RyR domain-containing protein, from Actinomycetes (possibly one domain of it)

Target sequence: MSGLTSVEIARVCHEANRALQVLEGDPAPSPAWDDAPHWQRASAVDGVRQAQAGATPAQLHEAWCEFKRAEGWTFGPVKDADARTHPCLIPYADLPQSQREKDAVFAAIVAALS

Starting binder, a 63-residue minibinder and the first template: MSKERLEEIRRKVERVKEAIKDLFFGIAERRGMDPEGREILVEAISILNEVLDEVLEEALERL

In silico complex, binder last:
């Protein structure tokens, strides 16, 4: 028996990430949950489920990298969906502090609401 | 759903509201905060509190 669903928790995580993007001055923050494409909502739900199963932020990041590489993405200093390059396709330990903070917020929300 | 479980969910939501506030203030402090940044922070916290309240209300109707 559960209180909040993984979808409900993922919505909170998504909106927290979006708020952090805005606070950091991201020129293209994620859309609000209701406007987010299905793949983005599904990714957030999957991340919640993995965190509930005990995945650490580092493990979640490595799983995300594995998923992206399987789809043909490679490292690039600028996020470019046409070229399939992403600046976070690097080891968790090398991520900039701002990205590690967003990953930590995600994990903290899942832990508190689960 | 028992009253005890519903109250537990409410307490979790309130704890998350406080934790988010603490985390966001900590991040903003590390970035440096001017008046514009402070306004953005307050708005972000307000939006997240509304989302948490909506999630709670939807869950209470389901449960």
């Amino acid at each position: 028996m559960s209180g909040l669903t993984s979808v409900e928790i993922a919505r909170v995580c998504h909106e927290a990430n979006r708020a952090l993007q805005v606070l950091e001055g991201d020129p293209a923050p994620s859309p609000a949950w209701d406007d987010a494409p299905h793949w983005q909502r599904a990714s957030a739900v999957d991340g919640v489920r993995q965190a509930q199963a005990g995945a650490t932020p580092a493990q979640l990041h490595e799983a995300w990298c594995e998923f992206k590489r399987a789809e043909g993405w490679t490292f690039g200093p600028v996020k470019d969906a046409d070229a399939r390059t992403h600046p976070c396709l690097i080891p968790y330990a090398d991520l900039p502090q701002s990205q590690r903070e967003k990953d930590a917020v995600f994990a903290a929300i899942v832990a508190a609401l689960s | 759903m028992s009253k005890e479980r519903l109250e537990e969910i409410r307490r979790k939501v309130e704890r998350v509201k406080e934790a988010i506030k603490d985390l966001f203030f900590g991040i903003a402090e590390r970035r440096g905060m001017d008046p514009e940044g402070r306004e953005i922070l307050v708005e972000a916290i307000s939006i997240l509190n509304e989302v948490l309240d909506e999630v709670l209300e939807e869950a209470l109707e389901r449960l």

Every structure and every outcome described here is a model's prediction, not a laboratory result.

## L52Y with L63P

Problem: The variant carries two mutations, L52Y in the binder's helix 2 and L63P at its C-terminal end. Compare it with the template: which is predicted to bind the target more tightly?

Solution: The template does, by a plain margin, so it stays. Its Leu52 rests against the target's Val12, and its Leu63 against the target's Gly3. The variant has no reliably modelled position for either new side chain. Tyrosine's bulk and polar hydroxyl may suit the spot beside Val12 poorly, but the two mutations are not separated.

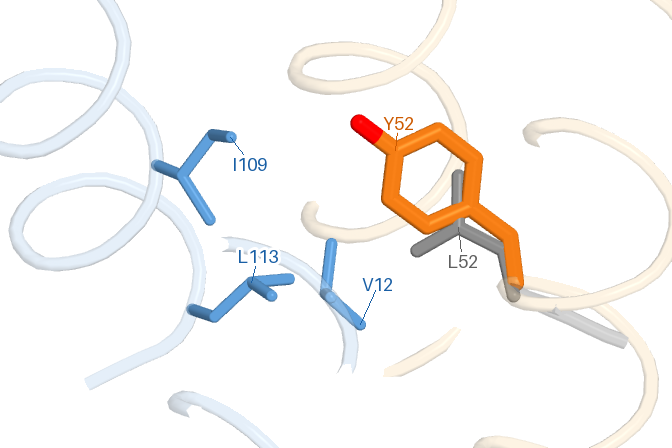
Close-up of L52Y near the target's Val12, Ile109 and Leu113, with the old side chain in gray, the new one in orange and the target's residues in blue. Only one of the repeated predictions is pictured each time, with dashes for its possible hydrogen bonds; the text counts only contacts that most of the models share.

## V16A with R31N

Problem: Both mutations, V16A and R31N, fall in the binder's helix 1. What verdict would you give the variant for binding the target?

Solution: Favourable; predicted binding goes up by a large step, and this variant becomes the template. Val16 touches the target's Ala112 and Leu113, while Ala16 keeps only Leu113. Arg31 lies against the target's Glu24, and Asn31 has no steady contact. Elsewhere, binder Arg15 gains a side-chain hydrogen bond to the backbone of Ala112. The smaller alanine may allow a closer fit there, though R31N could also contribute.

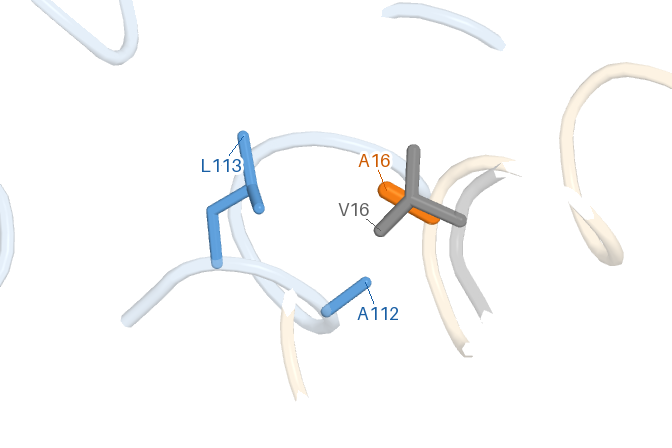
Close-up of V16A beside the target's Ala112 and Leu113.

## A16D with F24M

Problem: The new template is mutated twice in helix 1, A16D and F24M. Would you kindly say whether this looks like a gain or a loss for binding?

Solution: Seemingly a loss, and a large one by prediction; the template stays. Its Ala16 sits against the target's Leu113, and its Phe24 covers the target's Ala16, Ala19, Leu20 and Val105. Neither replacement is placed with confidence. A charged aspartate is probably a poor neighbour for Leu113, but F24M may share the blame.

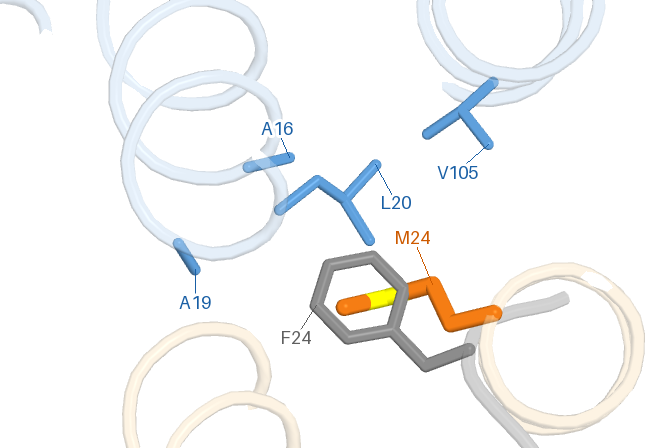
Close-up of F24M near the target's Ala16, Ala19, Leu20 and Val105.

## R38F with V51L

Problem: Helix 2 of the binder takes both mutations, R38F and V51L. Would you be able to say whether they damage the interface?

Solution: No, predicted binding likely holds at about the same level, and the template is kept. Position 38 has no steady target contact as arginine or as phenylalanine. At position 51, valine and leucine both lie against the target's Arg11, Val12 and Glu15. The likely reason for the flat result is that leucine is only slightly larger and equally nonpolar.

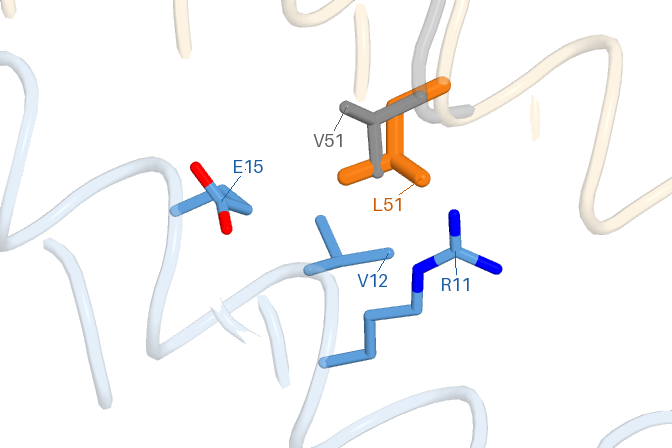
Close-up of V51L beside the target's Arg11, Val12 and Glu15.

## R15L with A16S

Problem: Two neighbours in helix 1 change together, R15L and A16S. Is the variant an improvement over the template for binding the target?

Solution: No, it's a large step backward in the prediction, and the template stays. Arg15's side chain hydrogen-bonds to the backbone of the target's Ala112; Leu15 has no steady contact. Ser16 still touches Leu113, as Ala16 does. Binder Lys12 gains a hydrogen bond to Ser114's backbone, but Phe24 loses Val105. Leucine's side chain cannot form hydrogen bonds, which plausibly matters here, though A16S is not cleared.

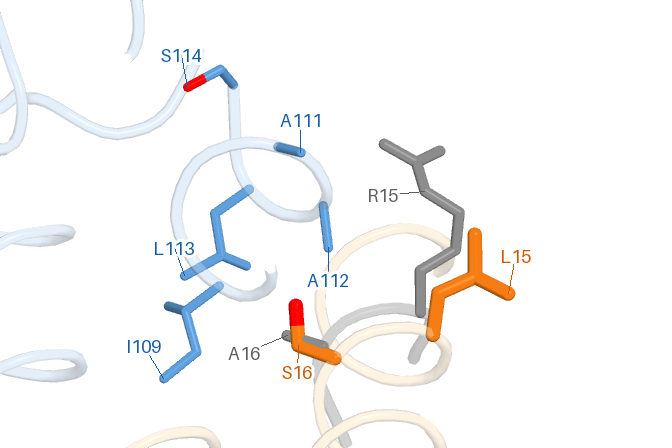
Close-up of R15L and A16S near the target's Ala112, Leu113 and Ser114.

## R15K with R62Q

Problem: One mutation is in helix 1, R15K, and one near the end of helix 2, R62Q. Comment on whether the pair favours or disfavours binding to the target.

Solution: It disfavours binding, strongly so in the prediction, and the template is retained. Lys15 rests against the target's Ala112 without Arg15's hydrogen bond. Arg62 hydrogen-bonds to Gly3's backbone and forms a salt bridge with the target's Glu8; Gln62 has only marginal contact with Glu8. Glutamine carries no charge, so it cannot replace that salt bridge. How the loss divides between the two positions is unknown.

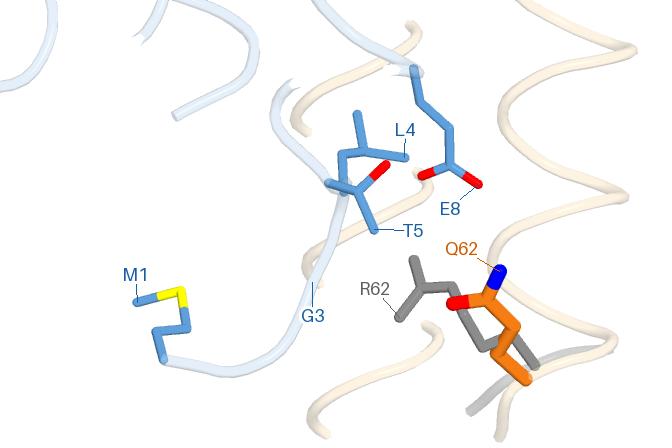
Close-up of R62Q near the target's Gly3 and Glu8.

## I20L with M33L

Problem: The mutations are I20L in helix 1 and M33L in the loop between the helices. Compare the variant with the template: which is predicted to bind more tightly?

Solution: The template does, plainly, and it stays. Yet Ile20 and Leu20 both sit against the target's Ile109, while Leu33 gains a faint contact with the target's Leu23 where Met33 has no steady one. Binder Lys12 even gains a hydrogen bond to the backbone of Ser114. The contacts therefore don't explain the loss.

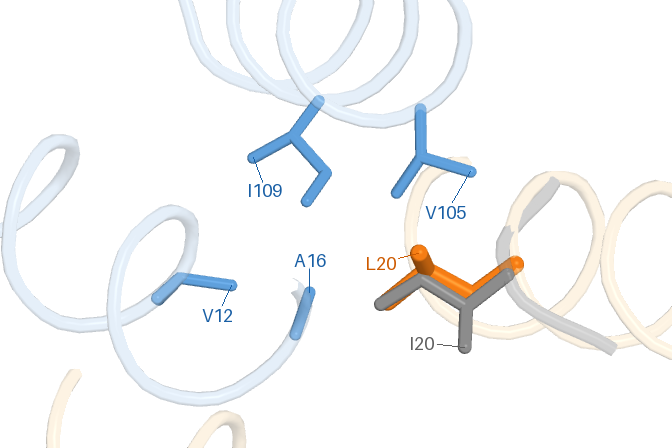
Close-up of I20L near the target's Val105 and Ile109.

## R5W with R62Q

Problem: R5W, near the start of helix 1, is joined by R62Q near the end of helix 2. What verdict would you give the variant for binding?

Solution: Unfavourable; predicted binding goes down by a large amount, and the template stays. Trp5 keeps Arg5's contact with the target's Ser2 and adds Met1. Gln62 again gives up the hydrogen bond to Gly3's backbone and the salt bridge with Glu8. The added aromatic surface evidently doesn't compensate for whatever is lost, and the uncharged residue at 62 is a likely contributor.

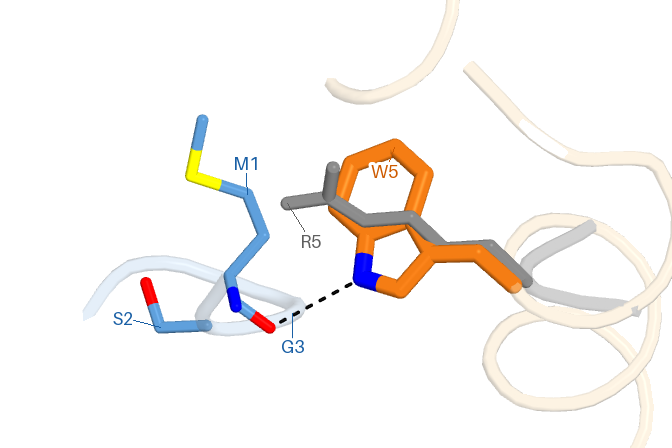
Close-up of R5W beside the target's Met1, Ser2 and Gly3.

## R5K with R62E

Problem: The same two positions change to other residues, R5K and R62E. Would you kindly say whether this looks like a gain or a loss for binding?

Solution: Seemingly a loss, of plain size in the prediction, so the template is unchanged. Lys5 still lies against the target's Ser2, as Arg5 does. At position 62, the salt bridge with the target's Glu8 gives way to a glutamate near that same residue. Two negative charges repel, which probably hurts, although R5K comes along with it.

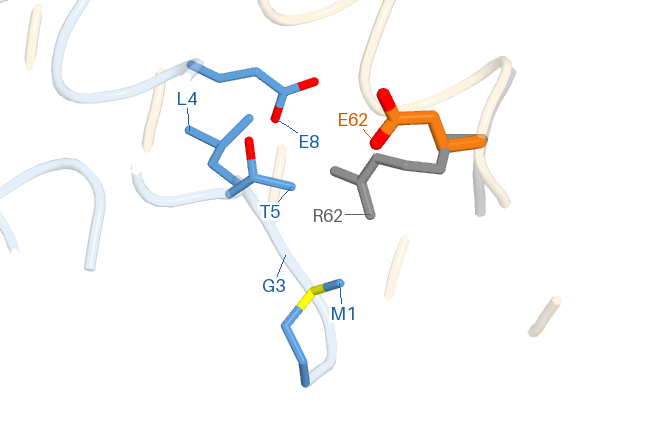
Close-up of R62E near the target's Gly3 and Glu8.

## R5V with I27V

Problem: Helix 1 is mutated near its start, R5V, and further along, I27V. Would you be able to say whether this damages the interface?

Solution: Yes, predicted binding plainly suffers, and the template is kept. Arg5 touches the target's Ser2, but Val5 has no steady contact. Ile27 and Val27 both lie against the target's Glu101. Valine is much shorter than arginine, which may explain the lost contact at 5; a small loss of bulk at 27 could also count.

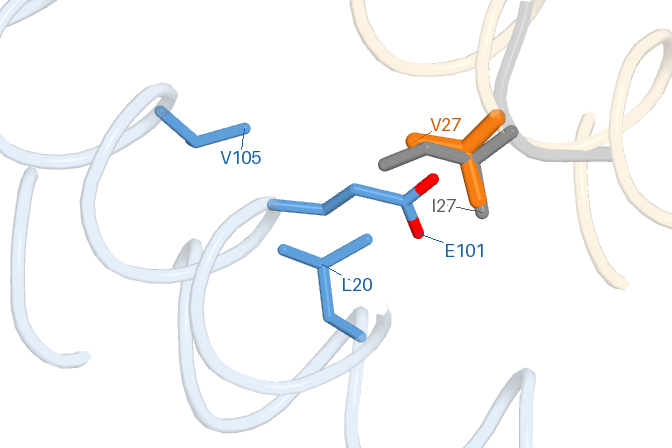
Close-up of I27V near the target's Leu20, Glu101 and Val105.

## K12E with R15K

Problem: Two basic residues of helix 1 are mutated, K12E and R15K. Is the variant an improvement over the template for binding?

Solution: No, it's a large step backward by prediction, and the template stays. Its Lys12 lies along the target's Leu113 and Ser114, and its Arg15 hydrogen-bonds to Ala112's backbone. Neither new side chain has a dependable modelled position. K12E reverses a charge, which may be disruptive, but the pair can't be untangled.

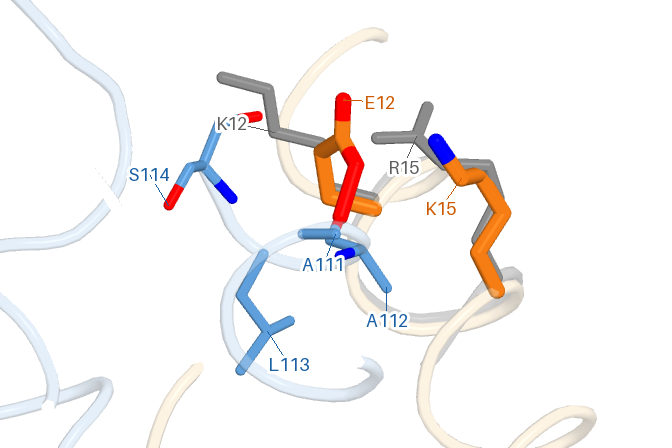
Close-up of K12E and R15K near the target's Ala112, Leu113 and Ser114.

## F24I with L52R

Problem: F24I changes helix 1 and L52R changes helix 2. Comment on whether the pair favours or disfavours binding.

Solution: It disfavours binding, with a large predicted drop, and the template remains. Phe24 covers the target's Ala16, Ala19, Leu20 and Val105, while Leu52 sits against Val12 and Leu113. No trustworthy placement emerges for either replacement. Arginine's charge is likely unwelcome beside two nonpolar residues, though F24I also removes an aromatic ring.

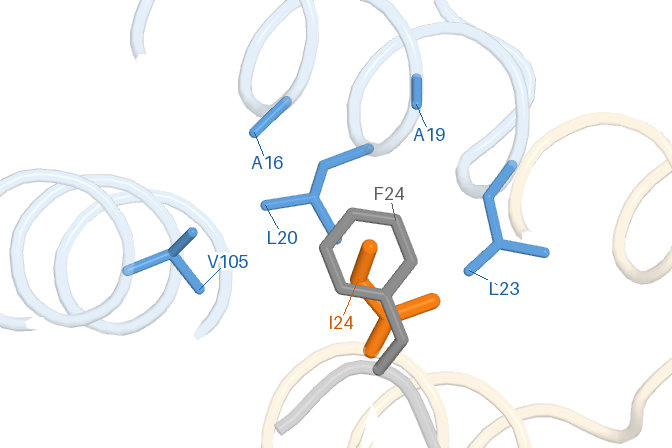
Close-up of F24I near the target's Ala16, Ala19, Leu20 and Val105.

## L41V with E58D

Problem: Both mutations, L41V and E58D, are in helix 2. Compare the variant with the template: which is predicted to bind more tightly?

Solution: Neither; they look about equivalent, so the template is kept. Val41 holds Leu41's contact with the target's Leu23. Glu58 forms a salt bridge with the target's Arg11 but also lies close to the like-charged Glu8. Asp58 loses the salt bridge and only grazes Glu8. Attraction and repulsion may both fade, which would fit the flat result.

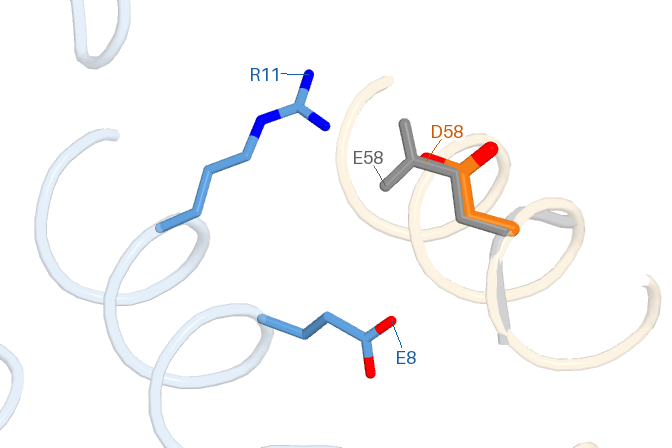
Close-up of E58D near the target's Glu8 and Arg11.

## V51R with R62L

Problem: Helix 2 is mutated at two contact positions, V51R and R62L. What verdict would you give the variant for binding?

Solution: Unfavourable; predicted binding goes down sharply, and the template stays. Val51 lies against the target's Arg11, Val12 and Glu15, and Arg62 pairs with Glu8 and Gly3's backbone. The model settles on no firm position for either new side chain. Arg51 would bring a positive charge towards Arg11, a plausible problem, but R62L also removes a charge.

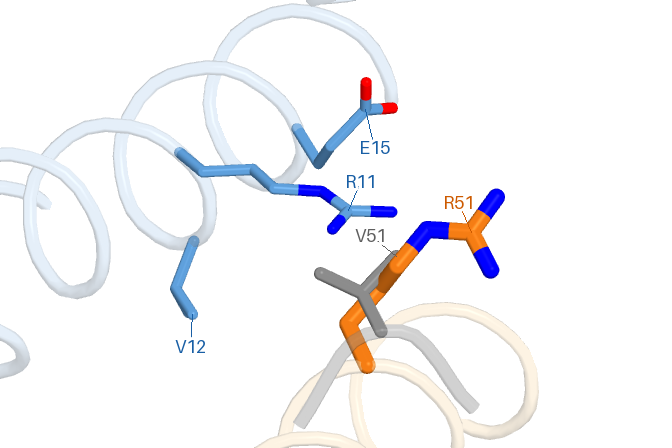
Close-up of V51R near the target's Arg11, Val12 and Glu15.

## E8D with L23Q

Problem: Helix 1 takes both mutations, E8D and L23Q. Would you kindly say whether this looks like a gain or a loss for binding?

Solution: Seemingly a gain, of plain size in the prediction, and this variant becomes the template. Position 8 has no steady target contact before or after. Binder Leu23 touches the target's Val105; Gln23 keeps that and adds Ala108. Binder Met33 also gains the target's Leu23, while Phe24 loses the target's Ala16. Glutamine's longer side chain may account for the extra reach, though E8D isn't ruled out as a contributor.

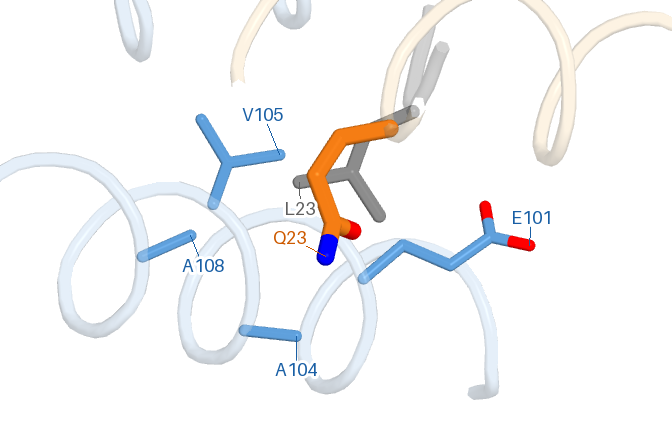
Close-up of L23Q near the target's Val105 and Ala108.

## E58L with R62L

Problem: The latest template is mutated at two charged positions of helix 2, E58L and R62L. Would you be able to say whether this damages the interface?

Solution: Yes, predicted binding likely suffers, and by a large amount; the template stays. Glu58's salt bridge with the target's Arg11 is replaced by a slight contact between Leu58 and Glu8. Arg62's salt bridge with Glu8 and hydrogen bond to Gly3's backbone both vanish, and Leu62 has no steady contact. Leucine is uncharged and can't restore either salt bridge, a probable cause for the pair together.

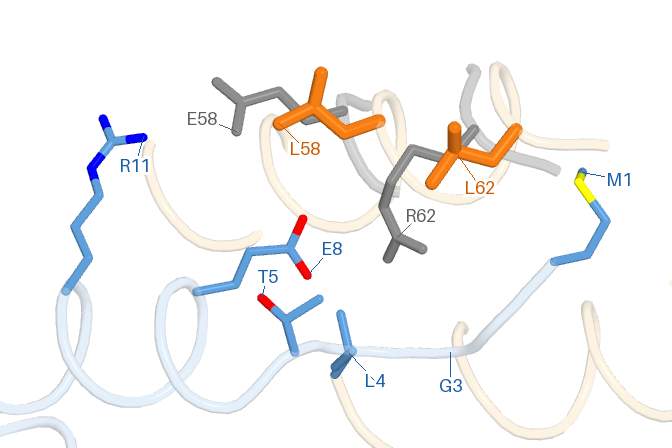
Close-up of E58L and R62L near the target's Gly3, Glu8 and Arg11.

## What this target wants from a binder

The overall best is the template carrying V16A, R31N, E8D and L23Q, predicted to bind far better than the starting design.

Final binder sequence: MSKERLEDIRRKVERAKEAIKDQFFGIAERNGMDPEGREILVEAISILNEVLDEVLEEALERL

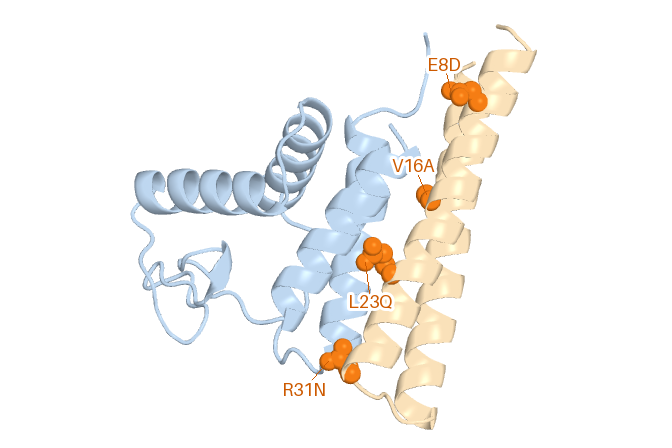
The whole final complex, with the target in pale blue, the binder in pale orange and the side chains that differ from the start as orange spheres.

Problem: Which binder positions carry the interface, and what does each need?

Solution: The predictions favor a nonpolar centre with charged contacts around it. Phe24 and Leu52 cover nonpolar target residues, and every variant that changes either is predicted to be worse. Position 51 accepts valine or leucine, while arginine appears in a much poorer pair. Position 16 seems to favor small alanine, and position 23 a glutamine, though each arrived with a second mutation.

At the edges, Arg15 and Arg62 look best left as arginine: every variant replacing either is predicted to be worse, always alongside another mutation. Glu58 tolerates aspartate, but leucine there coincides with a large loss. The predictions advise against placing negative charge at 62, near the target's Glu8, or trading these charged side chains for nonpolar ones.